Side-chain edits in a nanobody against a CYTH domain-containing protein

The nanobody covered several β-strands, the end of a helix and an adjoining loop on the target, a CYTH domain-containing protein from Oscillospiraceae. This surface mixed acidic side chains with basic, aromatic and aliphatic ones. All structures and binding changes described here were computed, and none was measured experimentally.

Target sequence, possibly one domain of the protein: MSNNNLEIERKYLIKMPDMEELRKTENYDWSEIEQVYVNDTMDGMFGRIRKRGENGVYKYYKTFKKDVTAVTRVEIESEISEKEYTDLKKHCREGFGVIEKTRHVFDYKGLTFELDIFPFWNDKAFLEAEVSSEDTEIPIPDFIEVIKEVTEDISYRNSALAVWVFENTDH

Starting binder: QVQLQESGGGLVQPGGSLRLSCAASGSSIVFYSLGWYRQPPGKQREWVATIYRSGGAHYADSVKGRFAISRDNAKNTVYLQMNDLKPEDTAVYYCNAREGRPKSWGQGTQVTVSS

Here is the predicted structure of the unmutated complex.
Amino acid sequence: MSNNNLEIERKYLIKMPDMEELRKTENYDWSEIEQVYVNDTMDGMFGRIRKRGENGVYKYYKTFKKDVTAVTRVEIESEISEKEYTDLKKHCREGFGVIEKTRHVFDYKGLTFELDIFPFWNDKAFLEAEVSSEDTEIPIPDFIEVIKEVTEDISYRNSALAVWVFENTDH
Amino acid sequence: QVQLQESGGGLVQPGGSLRLSCAASGSSIVFYSLGWYRQPPGKQREWVATIYRSGGAHYADSVKGRFAISRDNAKNTVYLQMNDLKPEDTAVYYCNAREGRPKSWGQGTQVTVSS
């Protein structure tokens, strides 16, 4: 139904950037994100719920993702109420931990980047860019040091990180 | 889903002023950082200014000191006050609501700075 759900993304593992330089980037903004995998499914894919915002002002979402290719995916997202978020969180998917992160967004050379910082990493972060084609050359700002591209590495998906969080926390 | 409608563009002489408005509907702007972009003739769209949910503002170097972005959450509206306008400010101006990546754009309003 919605053609707006198709995304082509490139993902990089990066060293933790200089935050002063990050805050100077064009159209810089940031938000807090909580992400929980839940038992709802769509087309065999697990649902996720997200809380996004800052300082008591949040919106809540339910999303589903389906990979089309290694770099192309369909993402279906709908806004849900705070009550629905809270209810769904009570029934989180077994084996998956809660992901907490800050997402830092900026524009650079015509692309919008998302830089995700996690409490369990003090020396590295993720950087993502949505692109118009799989072959797009991705300009990276000089203050960001790329460790490696992880676009096709399933061990660096958020779902794999959620499993890692579950395995490395008390239950 | 937030929907955005720009207004207030027009023809103005160099050194003049205009105030653009961006009226939002479908959602409250309290949830969004909102920004202005512009597309000069024959050029790519470029960022102008952002006003955060907290009320803080951030400007492109080319407009700093001349433009002021503001928000009125009660009226669900964002404004761009443009002073000391120059011919290079000629562009279609777009309002954008951001929650993560830009997801909602207005239709644009034309600003022409010419003698």

Numbering ran sequentially along each chain and followed no antibody scheme. Each variant was built on and compared with the incumbent, the best design up to that point. Residues belong to the binder unless identified as the target's.

(1) With H58N, the predicted complex stayed about as stable as before. In CDR2, His58 had only grazed target Arg23, Lys24, Thr25 and Tyr28, and the smaller asparagine grazed Arg23 alone, so there was probably little to lose. The edit was not kept.

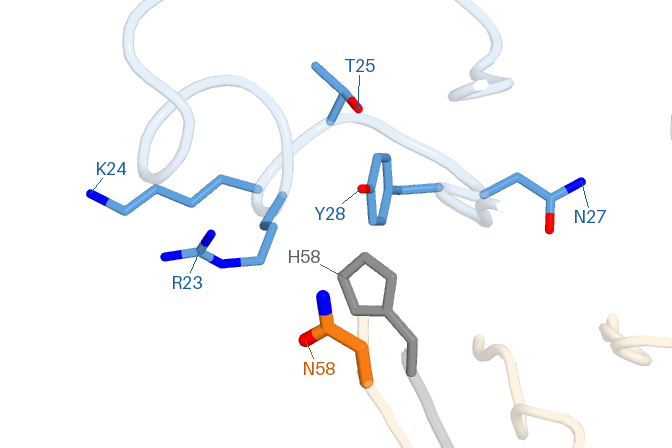
H58N beside target Arg23, Lys24, Thr25 and Tyr28, with the old side chain gray, the new one orange and target residues blue. Throughout, dashed lines are the polar contacts of just the one model drawn; the discussion ignores those that don't recur across predictions.

(2) As for F31L+R101N, the binder ended up with worse predicted binding. Phe31 in CDR1 had rested against target Val57, Tyr58 and Lys59, while Arg101 in CDR3 had formed salt bridges with target Glu9, Glu114 and Glu130. The variant could not be placed reliably. Losing the ring, the charge or both may have been responsible.

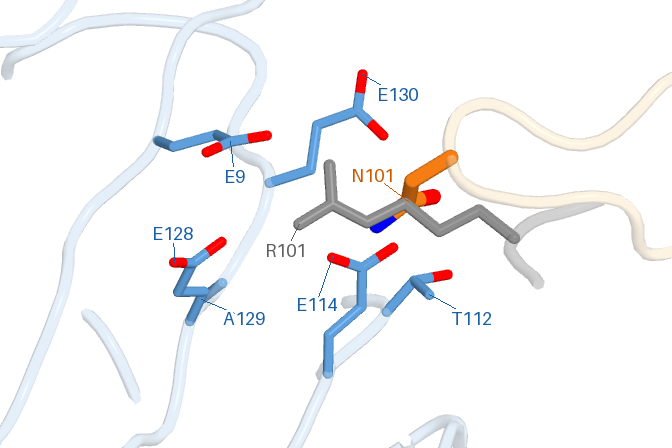
R101N near target Glu9, Glu114 and Glu130.

(3) G56D was tried, and modelled binding dropped. Gly56 in CDR2 had made no consistent target contact, and the variant's position was uncertain, so the contacts did not explain the loss.

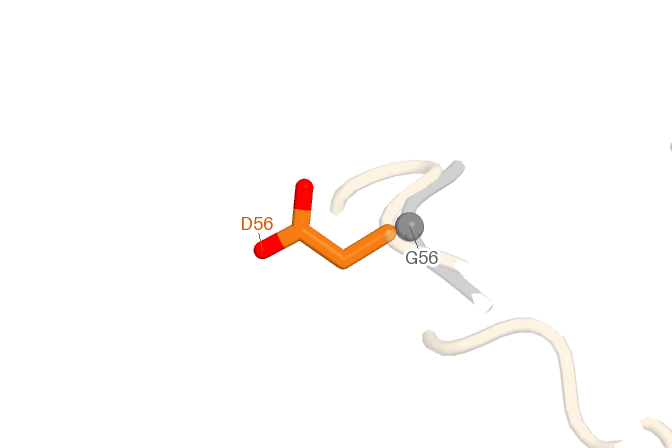
G56D, with no target residue near enough to draw.

(4) Owing to R53A, the predicted complex weakened greatly. Arg53 in CDR2 had hydrogen-bonded to the backbone of target Trp30 and lain against target Glu54. No dependable arrangement emerged for the variant, but a methyl group would presumably be unable to replace either interaction.

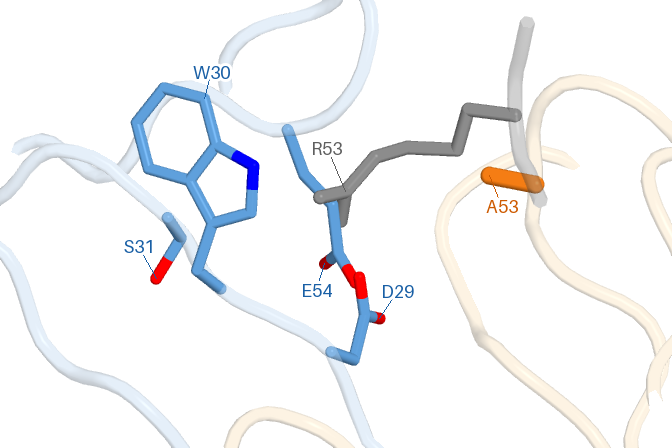
R53A near target Asp29, Trp30 and Glu54.

(5) As for F31W, the binder was predicted to bind far worse. Its placement became uncertain although the side chain remained aromatic. The larger indole may not have fitted where phenylalanine had met target Val57, Tyr58 and Lys59.

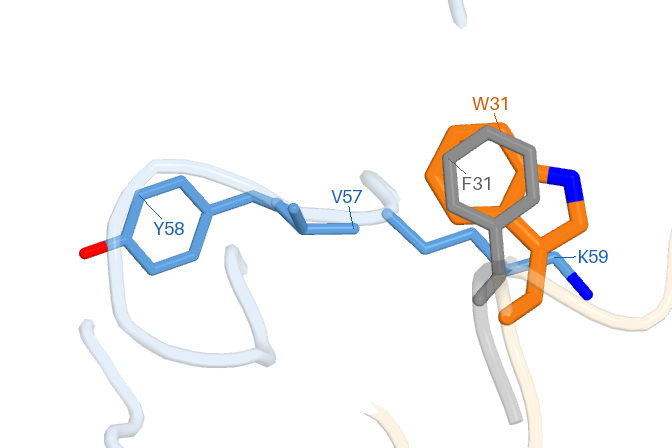
F31W beside target Val57, Tyr58 and Lys59.

(6) H58Y was tried, and computed binding fell sharply. Histidine's light contact with the target helix end and loop gave way to a poorly defined complex. Since asparagine had been tolerated, tyrosine's bulk was a plausible cause.

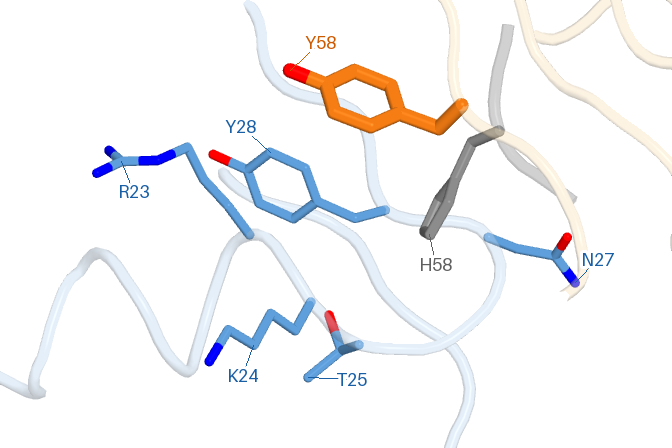
H58Y beside target Arg23, Lys24, Thr25 and Tyr28.

(7) Owing to S33D+P102A, the modelled complex weakened severely. Ser33 in CDR1 had hydrogen-bonded to target Asp29, and Pro102 in CDR3 had leaned on target Thr112. Repulsion between aspartates or a looser CDR3 could have contributed, but the edits were not separated and the variant's geometry was unreliable.

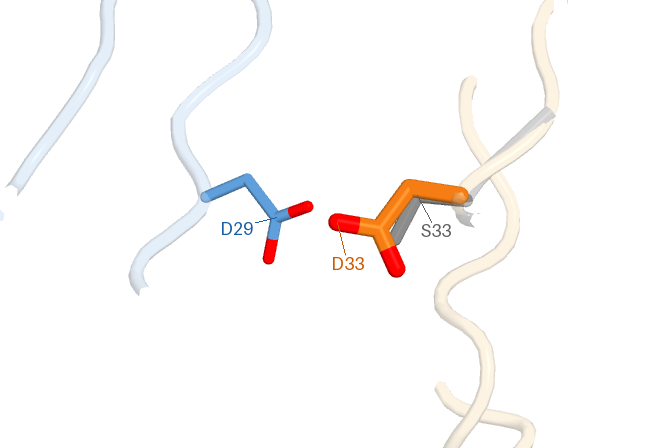
S33D near target Asp29, with the variant superimposed on the earlier design's pose.

(8) As for R98H, the binder was expected to bind about as well as before. Arg98 in CDR3 had hydrogen-bonded to the backbone of target Asn27 and formed a salt bridge with target Asp107. Histidine still bonded to that asparagine, while binder Lys103 paired with the aspartate, possibly compensating for the lost charge. Arg98 was retained.

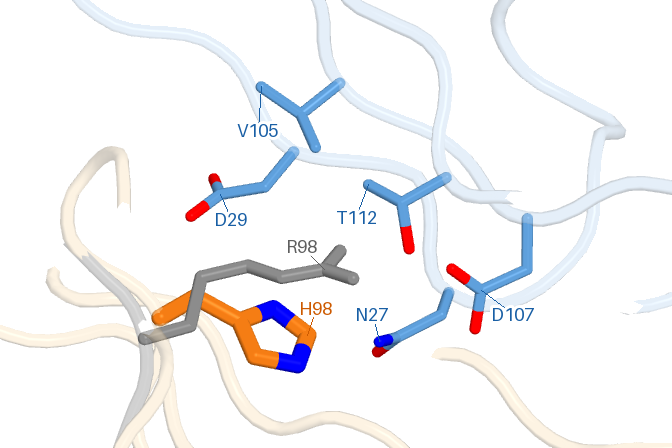
R98H near target Asn27, Val105 and Asp107.

(9) S54D was tried, and predicted binding rose. Ser54 in CDR2 had lacked a persistent contact, whereas aspartate brushed target Trp30 and Glu54, and binder Tyr52 gained packing against that tryptophan. An acid near a glutamate offered no obvious attraction, so the benefit may have been indirect. This variant became the incumbent.

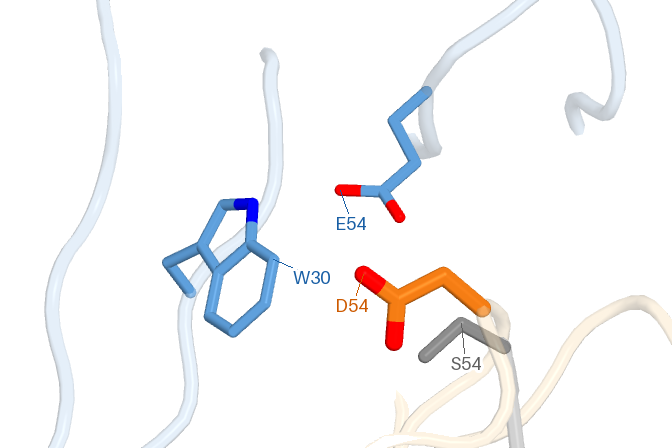
S54D near target Trp30 and Glu54.

(10) Owing to Y52D+E99D, the computed complex became much weaker. Tyr52 in CDR2 had covered target Tyr28, Asp29 and Trp30, and Glu99 in CDR3 had engaged target Arg52, Lys59 and Tyr61. The variant had no clear binding mode. Shorter side chains may have lost these contacts, and Asp52 may have repelled target Asp29.

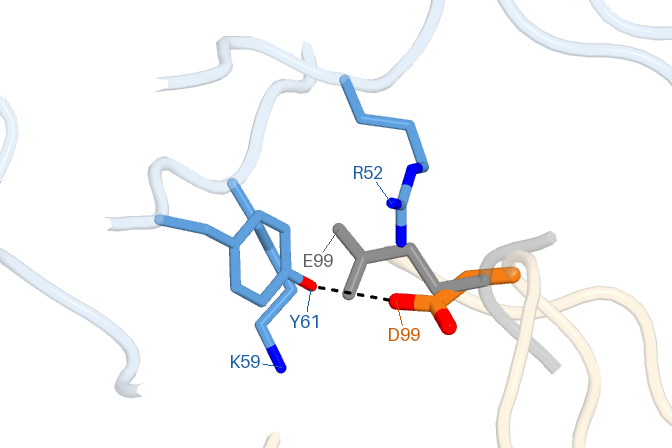
E99D near target Arg52, Lys59 and Tyr61.

(11) As for Y52R, the binder ended up with better predicted binding. Arginine only skimmed target Tyr28, Asp29 and Trp30, giving up tyrosine's packing and its hydrogen bond to the target backbone. Ser33 switched from hydrogen bonding to packing at target Asp29, and Arg101 gained salt bridges to target Glu9 and Glu128 relative to the incumbent. Positive charge may have suited the acidic surroundings. The edit was carried forward.

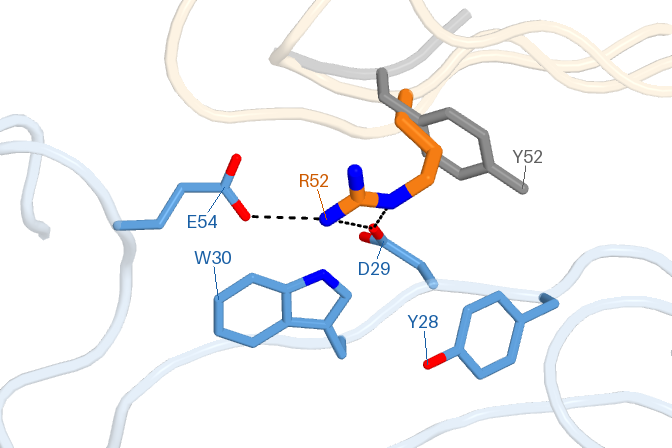
Y52R near target Tyr28, Asp29 and Trp30.

(12) S33K+R52Q was tried, and modelled binding dropped steeply. Both original residues had lain near target Asp29, and their replacements could not be located with confidence. Crowding by lysine or loss of the arginine could each have mattered.

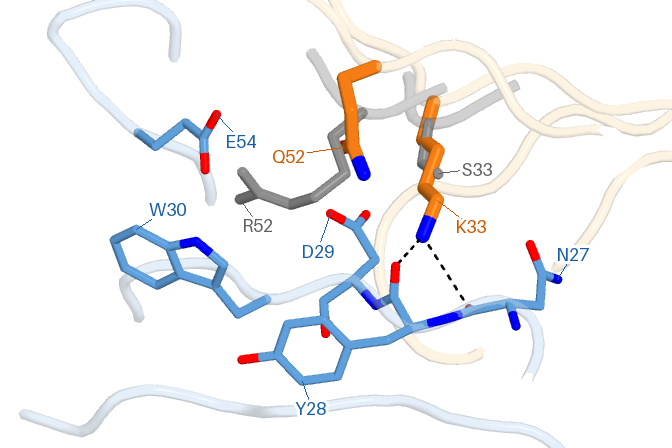
S33K+R52Q near target Tyr28, Asp29 and Trp30.

(13) With Y32H+R101K, the predicted complex remained about as strong. His32 in CDR1 lost tyrosine's hydrogen bond and packing with target Lys59, while Lys101 formed salt bridges with target Glu7, Glu9 and Glu114. Glu99 moved its salt bridge from target Arg52 to target Lys59. Gains and losses may have balanced, and neither edit was kept.

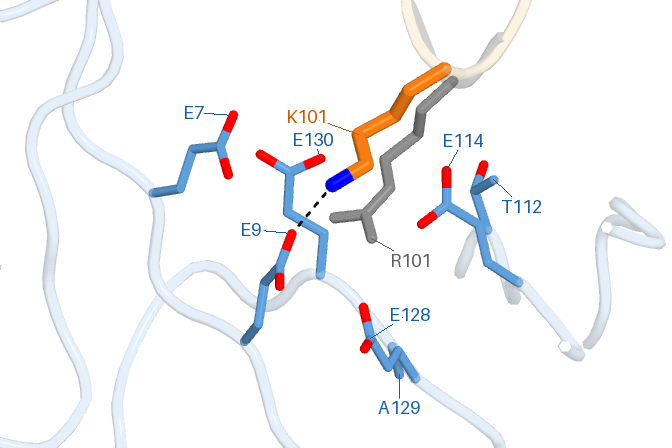
R101K among target Glu7, Glu9, Glu114, Glu128 and Glu130.

(14) As for F31Y+H58N, the binder was predicted to bind better. Tyr31 preserved the packing against target Val57, Tyr58 and Lys59. His58 had by then been hydrogen-bonded to the target backbone at Tyr28, and Asn58 bonded to it at Thr25 instead. The Asp54 backbone also gained a hydrogen bond to target Glu54, which lost its salt bridge with binder Arg53. H58N had been tested alone only in an earlier background, so neither edit could take sole credit. Both entered the incumbent.

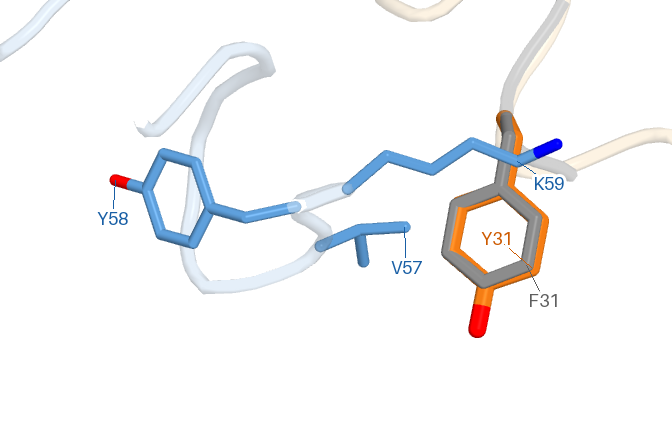
F31Y beside target Val57, Tyr58 and Lys59.

(15) G100F was tried, and computed binding declined. Gly100 in CDR3 had scarcely reached target Arg52, whereas phenylalanine pressed against target Arg52 and Tyr61. Glu99 lost its salt bridge to the former and its packing against the latter, pairing with target Lys59 instead. The ring may have displaced better interactions than it supplied.

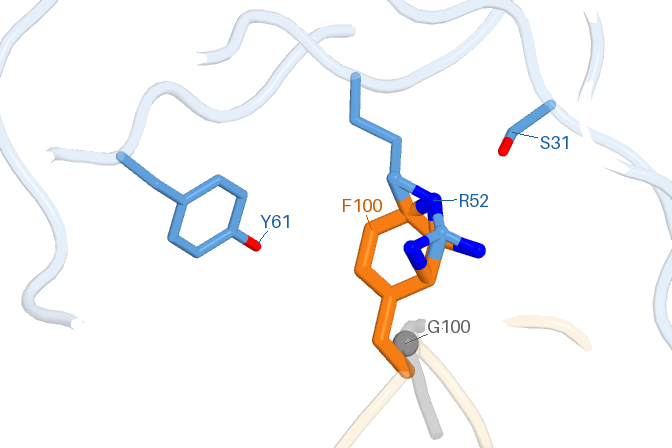
G100F near target Ser31, Arg52 and Tyr61.

(16) With R101K alone, the modelled complex held much as before. Arginine had paired with target Glu9, Glu114 and Glu130, and lysine paired with target Glu7, Glu9 and Glu130. Charge therefore seemed more important here than side-chain shape. The incumbent was unchanged.

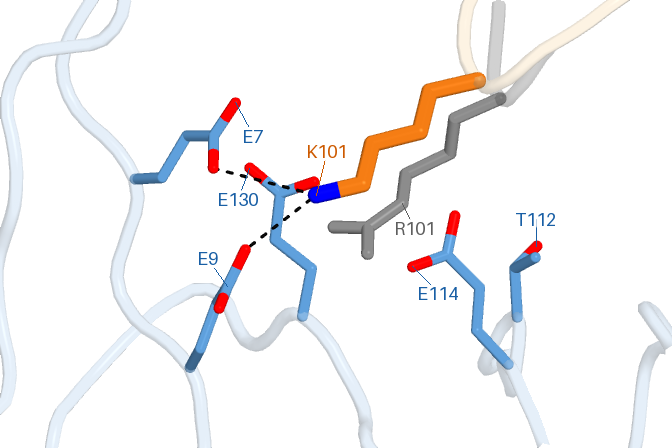
R101K among target Glu7, Glu9, Glu114 and Glu130.

(17) As for T50P+D54L, the binder ended up with far worse predicted binding. Thr50 in CDR2 had hydrogen-bonded to target Asn27, and the Asp54 backbone to target Glu54. No trustworthy placement was obtained. Proline removed a hydroxyl and may have distorted the backbone, but its effect could not be distinguished from leucine's.

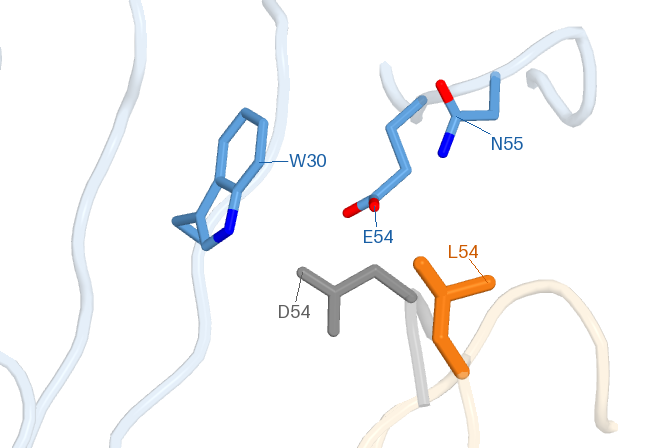
D54L near target Trp30, Glu54 and Asn55.

The best design was variant 14, which carried F31Y+Y52R+S54D+H58N. It was predicted to bind far better than the starting binder, and its interface was modelled with moderate confidence.

Final binder: QVQLQESGGGLVQPGGSLRLSCAASGSSIVYYSLGWYRQPPGKQREWVATIRRDGGANYADSVKGRFAISRDNAKNTVYLQMNDLKPEDTAVYYCNAREGRPKSWGQGTQVTVSS

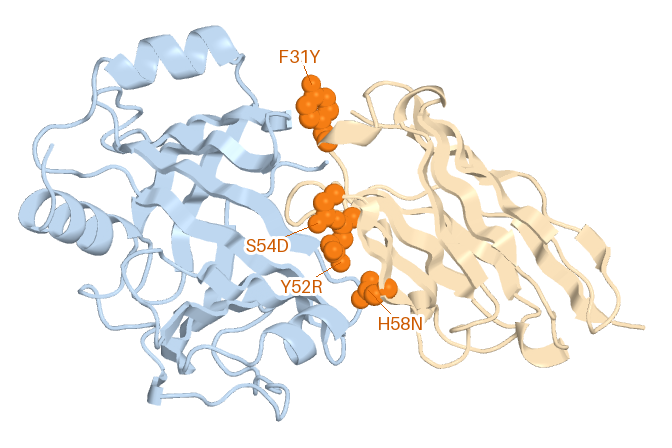
The final complex, with the target pale blue, the binder pale orange and side chains differing from the start as orange spheres.

Overall, the predictions favored positive side chains facing the target's acids. Arginine or lysine suited position 101 at the glutamate cluster, and arginine suited positions 52 and 53 near target Asp29, with the alanine variant pointing to Arg53 as a major contributor. Arg98 and Lys103 paired with target Asp107, although histidine was tolerated at 98. Glu99 supplied the opposite charge for target Arg52, while Asp54 was favored despite a neighboring target glutamate.

The predictions also favored phenylalanine or tyrosine at 31 against target Val57, Tyr58 and Lys59, and a compact polar residue at 58. Thr50 and the framework residues Tyr37 and Trp47 met the target loop at Asn27, though none was varied alone. The edits to avoid were excess bulk at 31, 58 or 100, truncation at 53 and aspartate at 56. Charged residues at 33, aspartate at 52 or 99 and proline at 50 were also suspect, but appeared only in paired edits.